# Shaping a minibinder for a winged helix-turn-helix regulator

A helical surface that mixes positive charges, small hydroxyl groups and exposed rings poses an awkward chemical problem. Covering its nonpolar parts can favor binding, but polar groups covered along the way lose water and need new partners. Here that surface belongs to a winged helix-turn-helix transcriptional regulator from Methanomicrobiales, and an 86-residue minibinder meets it mainly through beta strands.

Target sequence: MAVPDEVRQAIEEQGGVEALARQLPDAERLRAESRRFHTLSDPIRLSILHLLSAQPLCVCVIKDVLHVPDSKLSYHLSVLQSTGLIRGERQANWIVYHETPFGRQLIRLVQDLSRLDQEGGAVESSSANV

Starting binder: QPSVNELYYVEKESDDYAYIQLELDEDDDEDIEYTEDNVTVKKKGNTLTVEWDGDEYEFELGKGNYSVFVEAFGGDLPIFIAREEQ

All structures and binding changes here come from a computational model, with nothing measured. Each variant makes swaps in the reference, meaning the best binder so far.

## 1. Y9R+D76W

Binder Y9 only grazes target R35, S82 and T83, while binder D76 forms salt bridges with target R31 and R35. As a result of these swaps, predicted affinity rises, and both enter the reference.

R9 hydrogen-bonds to target S82, and W76 lies against target R35 and T83. Broader packing may repay the lost salt bridges, though neither swap can be credited alone.

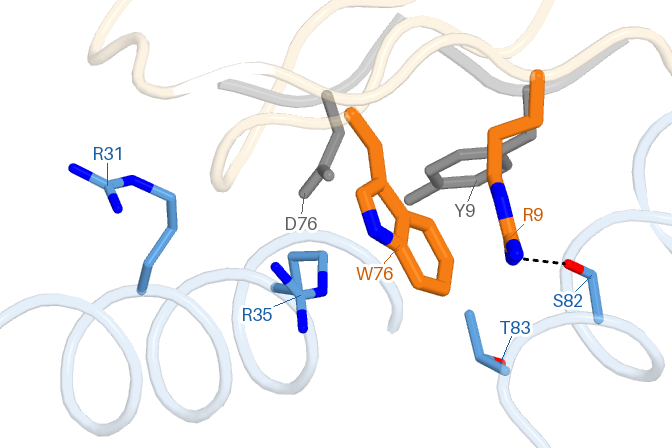
Y9R+D76W near target R31, R35, S82 and T83, with old side chains gray, new ones orange and target residues blue. Each close-up shows one of several predicted models, with close polar atoms joined by dashes; the text counts only contacts that most of the models share.

## 2. L7M+F69H

Binder L7 rests on target Y75, S78 and V79, and binder F69 on target S71, K72 and Y75. The prediction flags a large possible loss of affinity.

No reliable bound arrangement emerges. A more flexible chain and a more polar ring may cover target Y75 poorly.

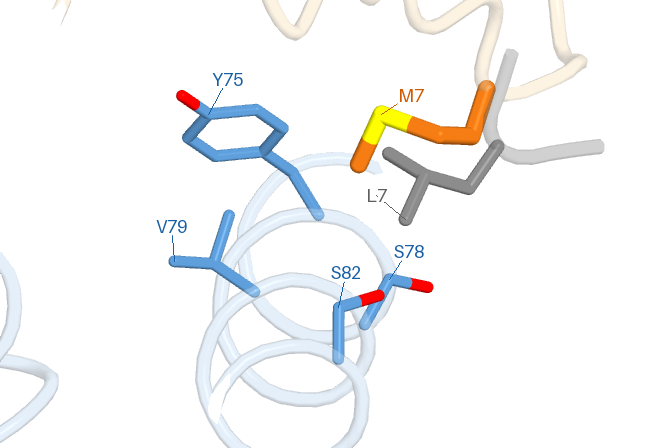
L7M beside target Y75, S78, V79 and S82.

## 3. S67G

Binder S67, in a strand, just brushes target S71. Computed binding falls far below that of the reference.

The model cannot place the binder with confidence. So faint a contact hardly explains this, although glycine's flexibility could unsettle the strand that also carries binder F69, E71 and F73.

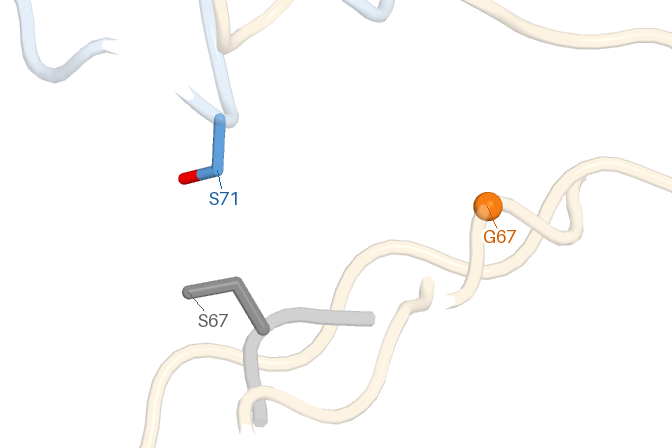
S67G laid onto the reference pose, near target S71.

## 4. F80Y

Binder F80 reaches from a strand to target S74 and Y75. Adding a hydroxyl is predicted to leave binding about the same, and the reference keeps F80.

Y80 touches the same residues, presumably because the ring is preserved.

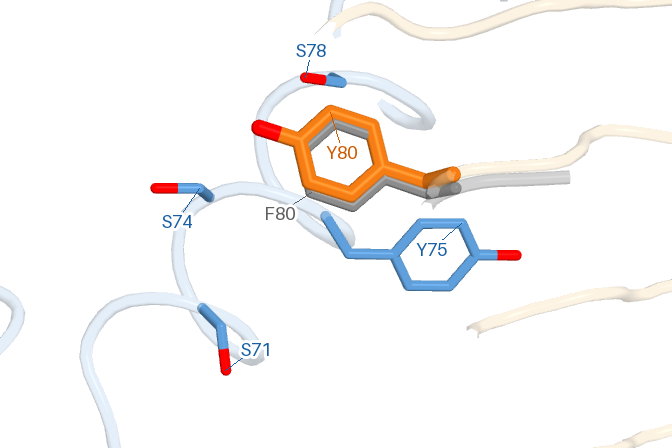
F80Y with target S71, S74, Y75 and S78.

## 5. E71W+G75D

Binder E71 makes a salt bridge with target R45 and a hydrogen bond to target Y75, while binder G75, in a loop, skims target R31. The swaps are expected to make a far looser binder.

The complex has no dependable geometry. Tryptophan cannot replace the charge pairing, and aspartate may strain a loop suited to glycine.

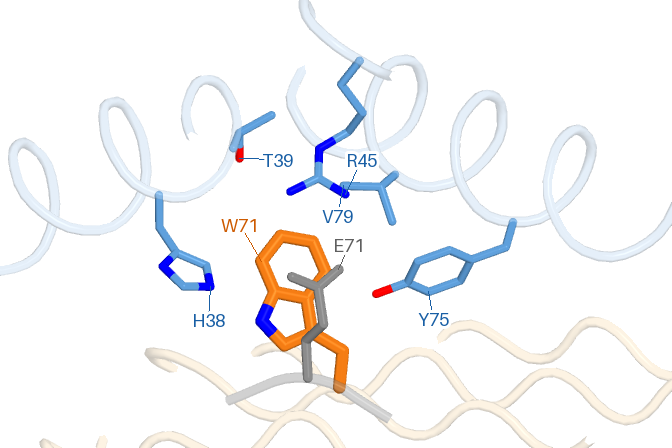
E71W among target H38, R45 and Y75.

## 6. F69L+F73V

Binder F69 covers target S71, K72 and Y75, and along the same strand F73 meets target R35 and H38. With these swaps, much predicted affinity is lost.

How this variant would sit is unclear. Both replacements remain hydrophobic, which suggests that ring size or flatness matters in at least one position.

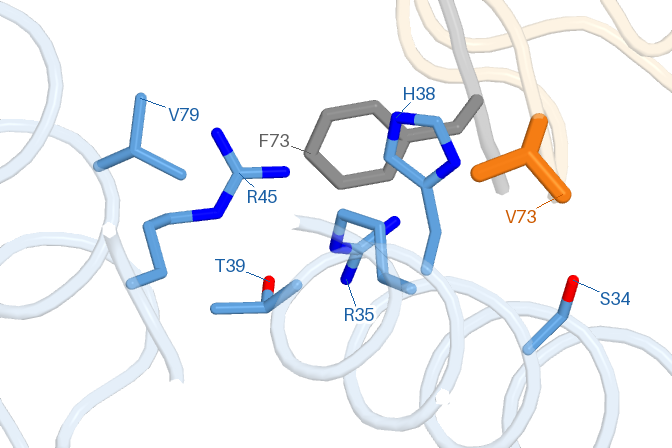
F73V near target R35, H38 and T39.

## 7. E71R+F80L

Binder E71 engages target R45 and Y75, and binder F80 lies on target S74 and Y75. The model warns of a possible steep drop in affinity.

It finds no convincing placement. Arginine would plausibly repel target R45, while leucine offers less surface than the ring it replaces.

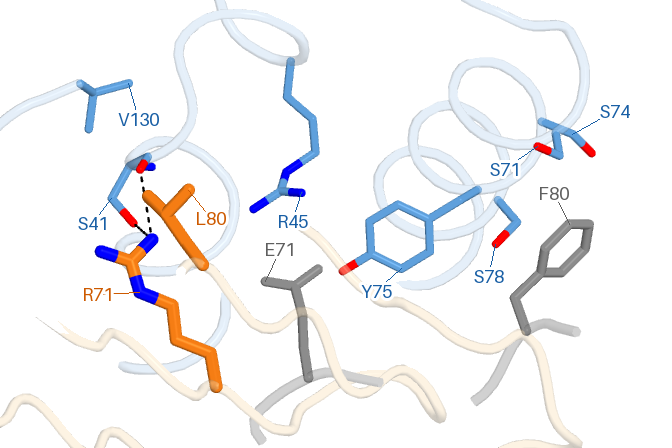
E71R+F80L with target R45, S74, Y75 and S78.

## 8. S14T+A82D

Binder loop residue S14 scarcely reaches target R31, and binder strand residue A82 sits against target S71. Modelled binding is much poorer than the reference's.

The bound structure is uncertain. Crowding a carboxylate into an alanine's space could be costly, but S14T may contribute too.

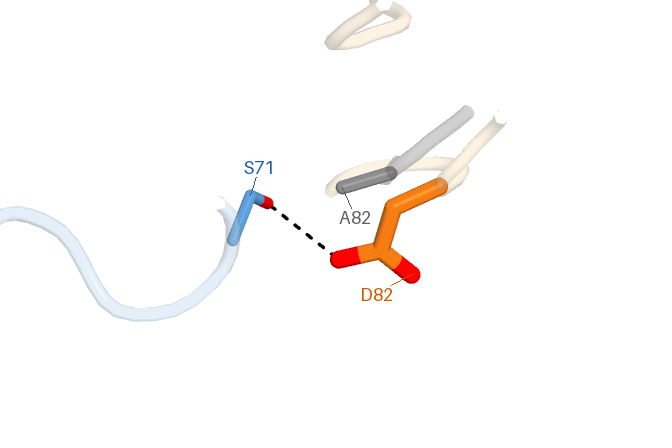
A82D next to target S71.

## 9. F73Y

Binder F73 leans on target R35 and H38. Tyrosine here is expected to make little difference to binding, so the reference stands.

Y73 keeps those contacts and hydrogen-bonds to target T39, while binder W76 gains contact with target V79 and S82. The new bond may merely repay the cost of taking water from its partners.

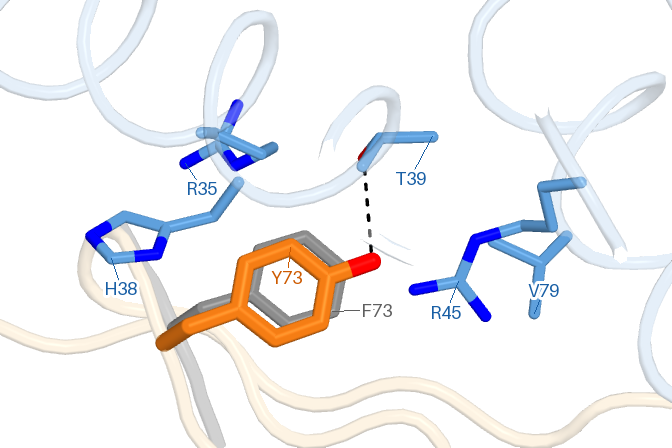
F73Y beside target R35, H38 and T39.

## 10. Q21E

Binder Q21, in a strand, lies at the fringe of target K72 and H76. The swap yields a tighter binder in the prediction and joins the reference.

E21 forms a salt bridge with target K72, and another appears between binder D15 and target R31. Glutamate has nearly glutamine's shape, so complementary charge is the likely benefit.

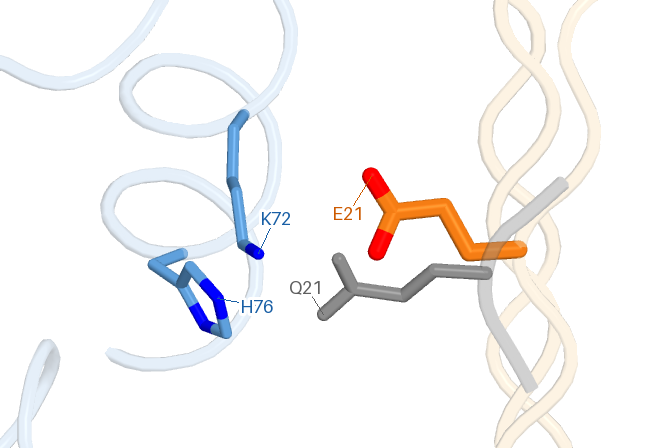
Q21E with target K72 and H76.

## 11. F80V

Binder F80 spans target S74 and Y75. As a result of shrinking it to valine, predicted affinity drops sharply.

V80 reaches only target Y75. Binder L7 also loses target Y75 and V79, and binder R9 loses its hydrogen bond to target S82. The ring may therefore help seat its neighbors.

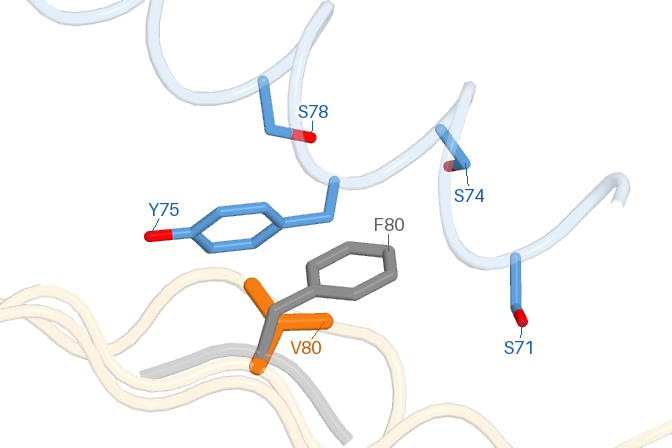
F80V near target S74, Y75 and S78.

## 12. F73Y+F80W

Binder F73 contacts target R35 and H38, and binder F80 contacts target S74 and Y75. The calculation flags a possible affinity loss.

Y73 again bonds to target T39 and W80 extends to target S78, but binder L7 leaves target Y75, and binder S14 and D15 lose their bonds to target R31. Since F73Y was neutral earlier, tryptophan's bulk is the likelier cause, though the reference has since changed.

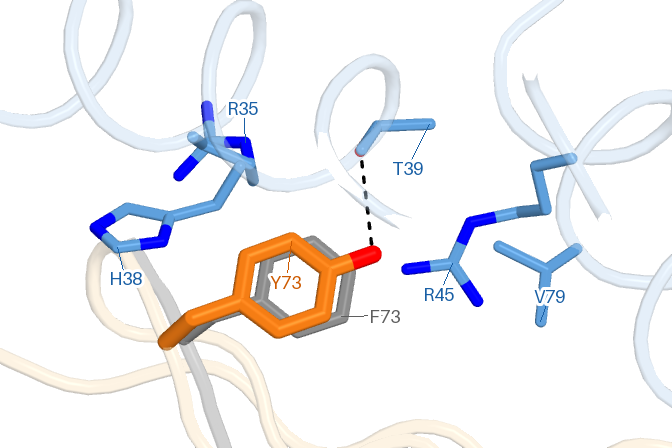
F73Y among target R35, H38 and T39.

## 13. E13D+A82G

Binder loop residue E13 rests against target R31, and binder A82 against target S71. The computed result is weaker binding than the reference's.

D13 gains a salt bridge with target R31, while G82 almost loses touch with target S71. Lost packing or a floppier strand may outweigh the new charge pair.

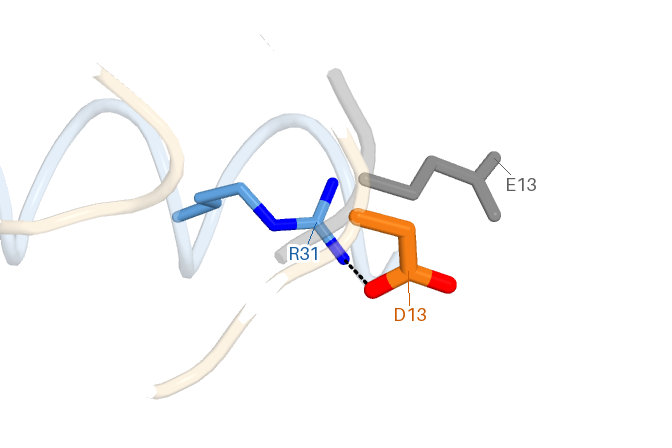
E13D beside target R31.

## 14. L7Q+E13K

Binder L7 reaches from a loop onto target Y75, S78 and V79, and binder E13 touches target R31. Adding these swaps is predicted to weaken binding.

Q7 merely grazes target S78, and binder R9, E71 and A82 also lose contacts. K13 still lies against target R31. Reduced hydrophobic cover and neighboring positive charges could both contribute.

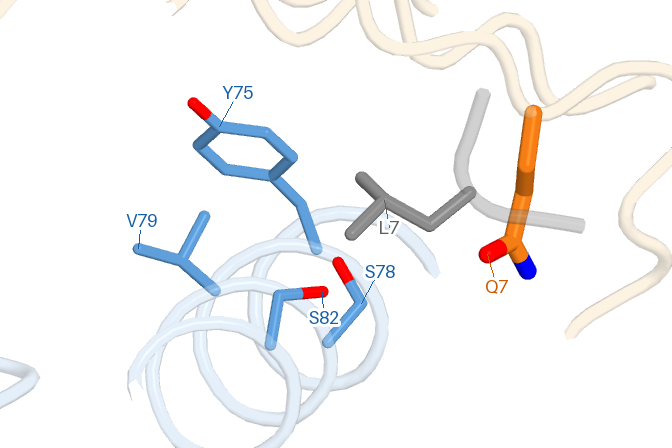
L7Q with target Y75, S78 and V79.

## 15. L7N+F69S

Binder L7 and F69 share target Y75, the first also covering target S78 and V79, the second target S71 and K72. The model makes this variant a much looser binder.

N7 hydrogen-bonds to target S74 and touches target S78, while S69 retains only target Y75. Binder Y19 and P78 gain contacts, but binder E11 loses its salt bridge with target R35. Small polar side chains apparently cannot replace the hydrophobic packing.

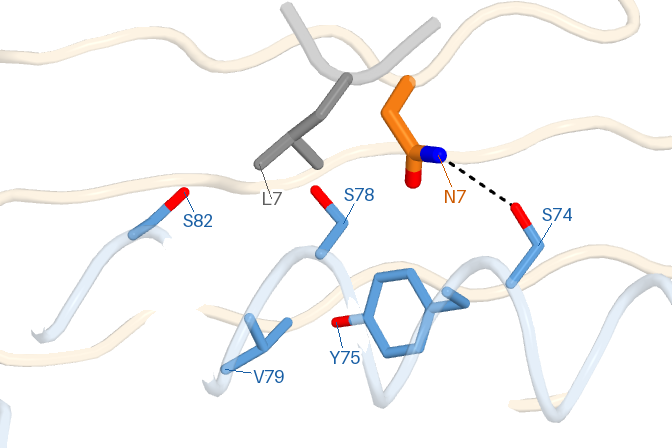
L7N near target S74, Y75, S78 and V79.

## 16. S14Y+E71D

The backbone of binder S14 hydrogen-bonds to target R31 in this reference, and binder E71 links target R45 and Y75. These swaps bring a large loss of predicted affinity.

No trustworthy complex results. Aspartate keeps the charge but is one carbon shorter, perhaps too short to reach both partners. The bulky tyrosine may also interfere.

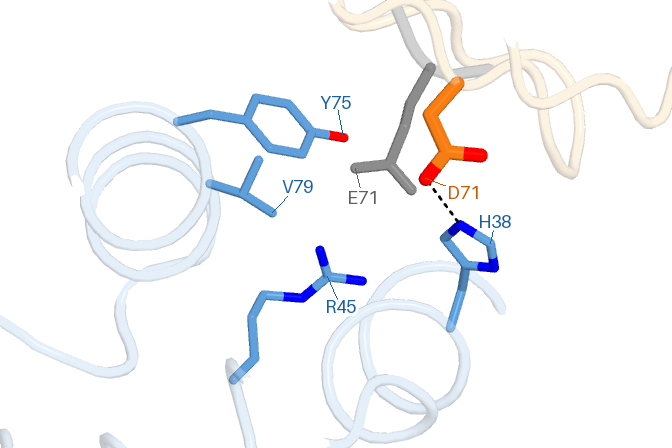
E71D with target H38, R45 and Y75.

## 17. L7I+E71D

Binder L7 covers target Y75, S78 and V79, while binder E71 pairs with target R45 and Y75. The prediction signals a possible major loss of affinity.

The binder's position is again unresolved. This strengthens the suspicion of E71D without isolating it, since isoleucine's different branching could also spoil packing.

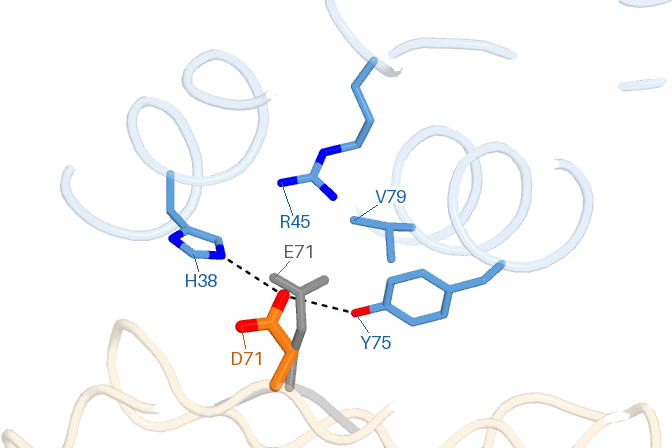
E71D near target R45, Y75 and V79.

## 18. E6S+G64A

Binder E6 and G64 sit in loops, neither in consistent contact with the target. Computed binding improves on the reference, and both swaps are carried forward.

Neither new residue makes a lasting contact either. Binder S14 and D15 lose their bonds to target R31, and binder Y17 leaves target H38. The contacts do not explain the gain, which might reflect altered loop conformations.

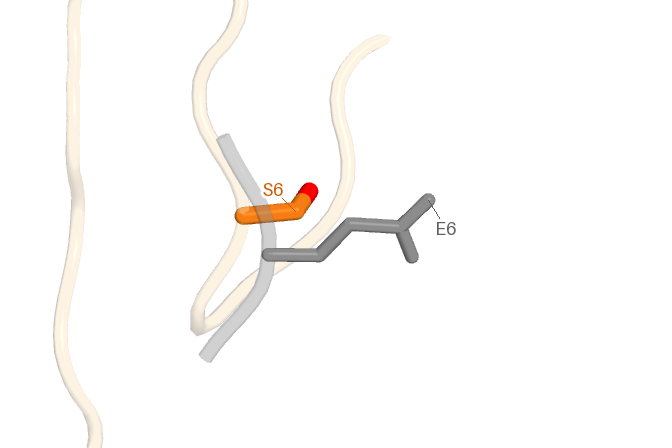
E6S, with no target residue close enough to draw.

## 19. F80Y

Binder F80 now lies against target S74, Y75 and S78. Adding the hydroxyl to this reference is expected to make binding far weaker, and F80 stays.

The model settles on no clear arrangement. The same swap was neutral in variant 4, before Q21E and E6S+G64A. A subtly different fit may now leave the hydroxyl no room, so tolerance in one background need not transfer to another.

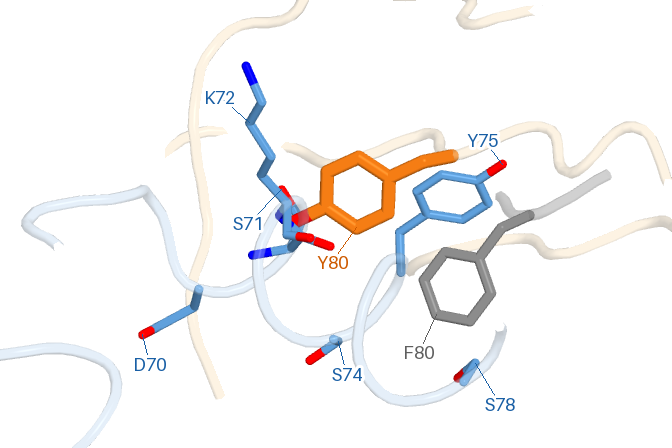
F80Y laid onto the reference pose, near target S74, Y75 and S78.

## The final design

The best design is variant 18, carrying E6S+Y9R+Q21E+G64A+D76W. It is predicted to bind far better than the start, with a confidently modelled interface.

Final binder: QPSVNSLYRVEKESDDYAYIELELDEDDDEDIEYTEDNVTVKKKGNTLTVEWDGDEYEFELGKANYSVFVEAFGGWLPIFIAREEQ

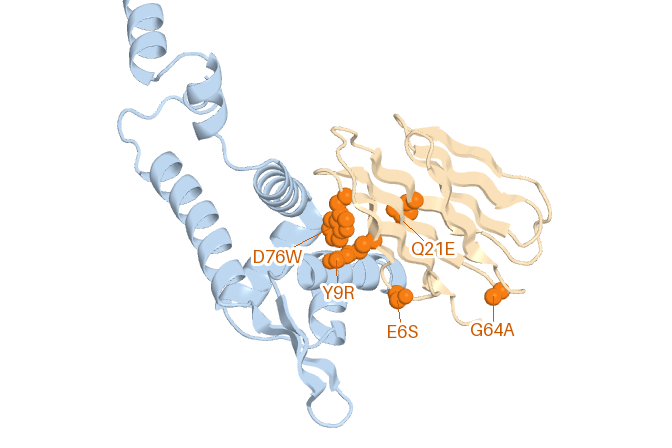
The whole final complex, with the target pale blue, the binder pale orange and side chains that differ from the start as orange spheres.

## What this target wants

The predictions favor hydrophobic cover around target Y75, supplied by binder L7, F69 and F80. Phenylalanine is the most dependable choice at binder position 80. Position 73 accepts phenylalanine or, in the background where it was tried alone, tyrosine against target R35 and H38. Binder W76, introduced together with R9, extends the packing across target R35, V79, S82 and T83.

Around this patch, the predictions favor glutamates that reach the target's positive charges: binder E71 to target R45, binder E21 to target K72, and binder E11 to target R35. Binder E71 also hydrogen-bonds to target Y75, and every variant replacing it fares far worse, although each includes another swap. Target S71 is met by binder A82's small methyl group and by hydrogen bonds from binder S67 and E84.

The predictions disfavor variants that put glycine in the contacting strands, place polar residues at binder positions 7 and 69, shrink F80, or shorten or reverse the charge of E71. They also argue against accepting a new hydrogen bond or salt bridge at the expense of existing packing.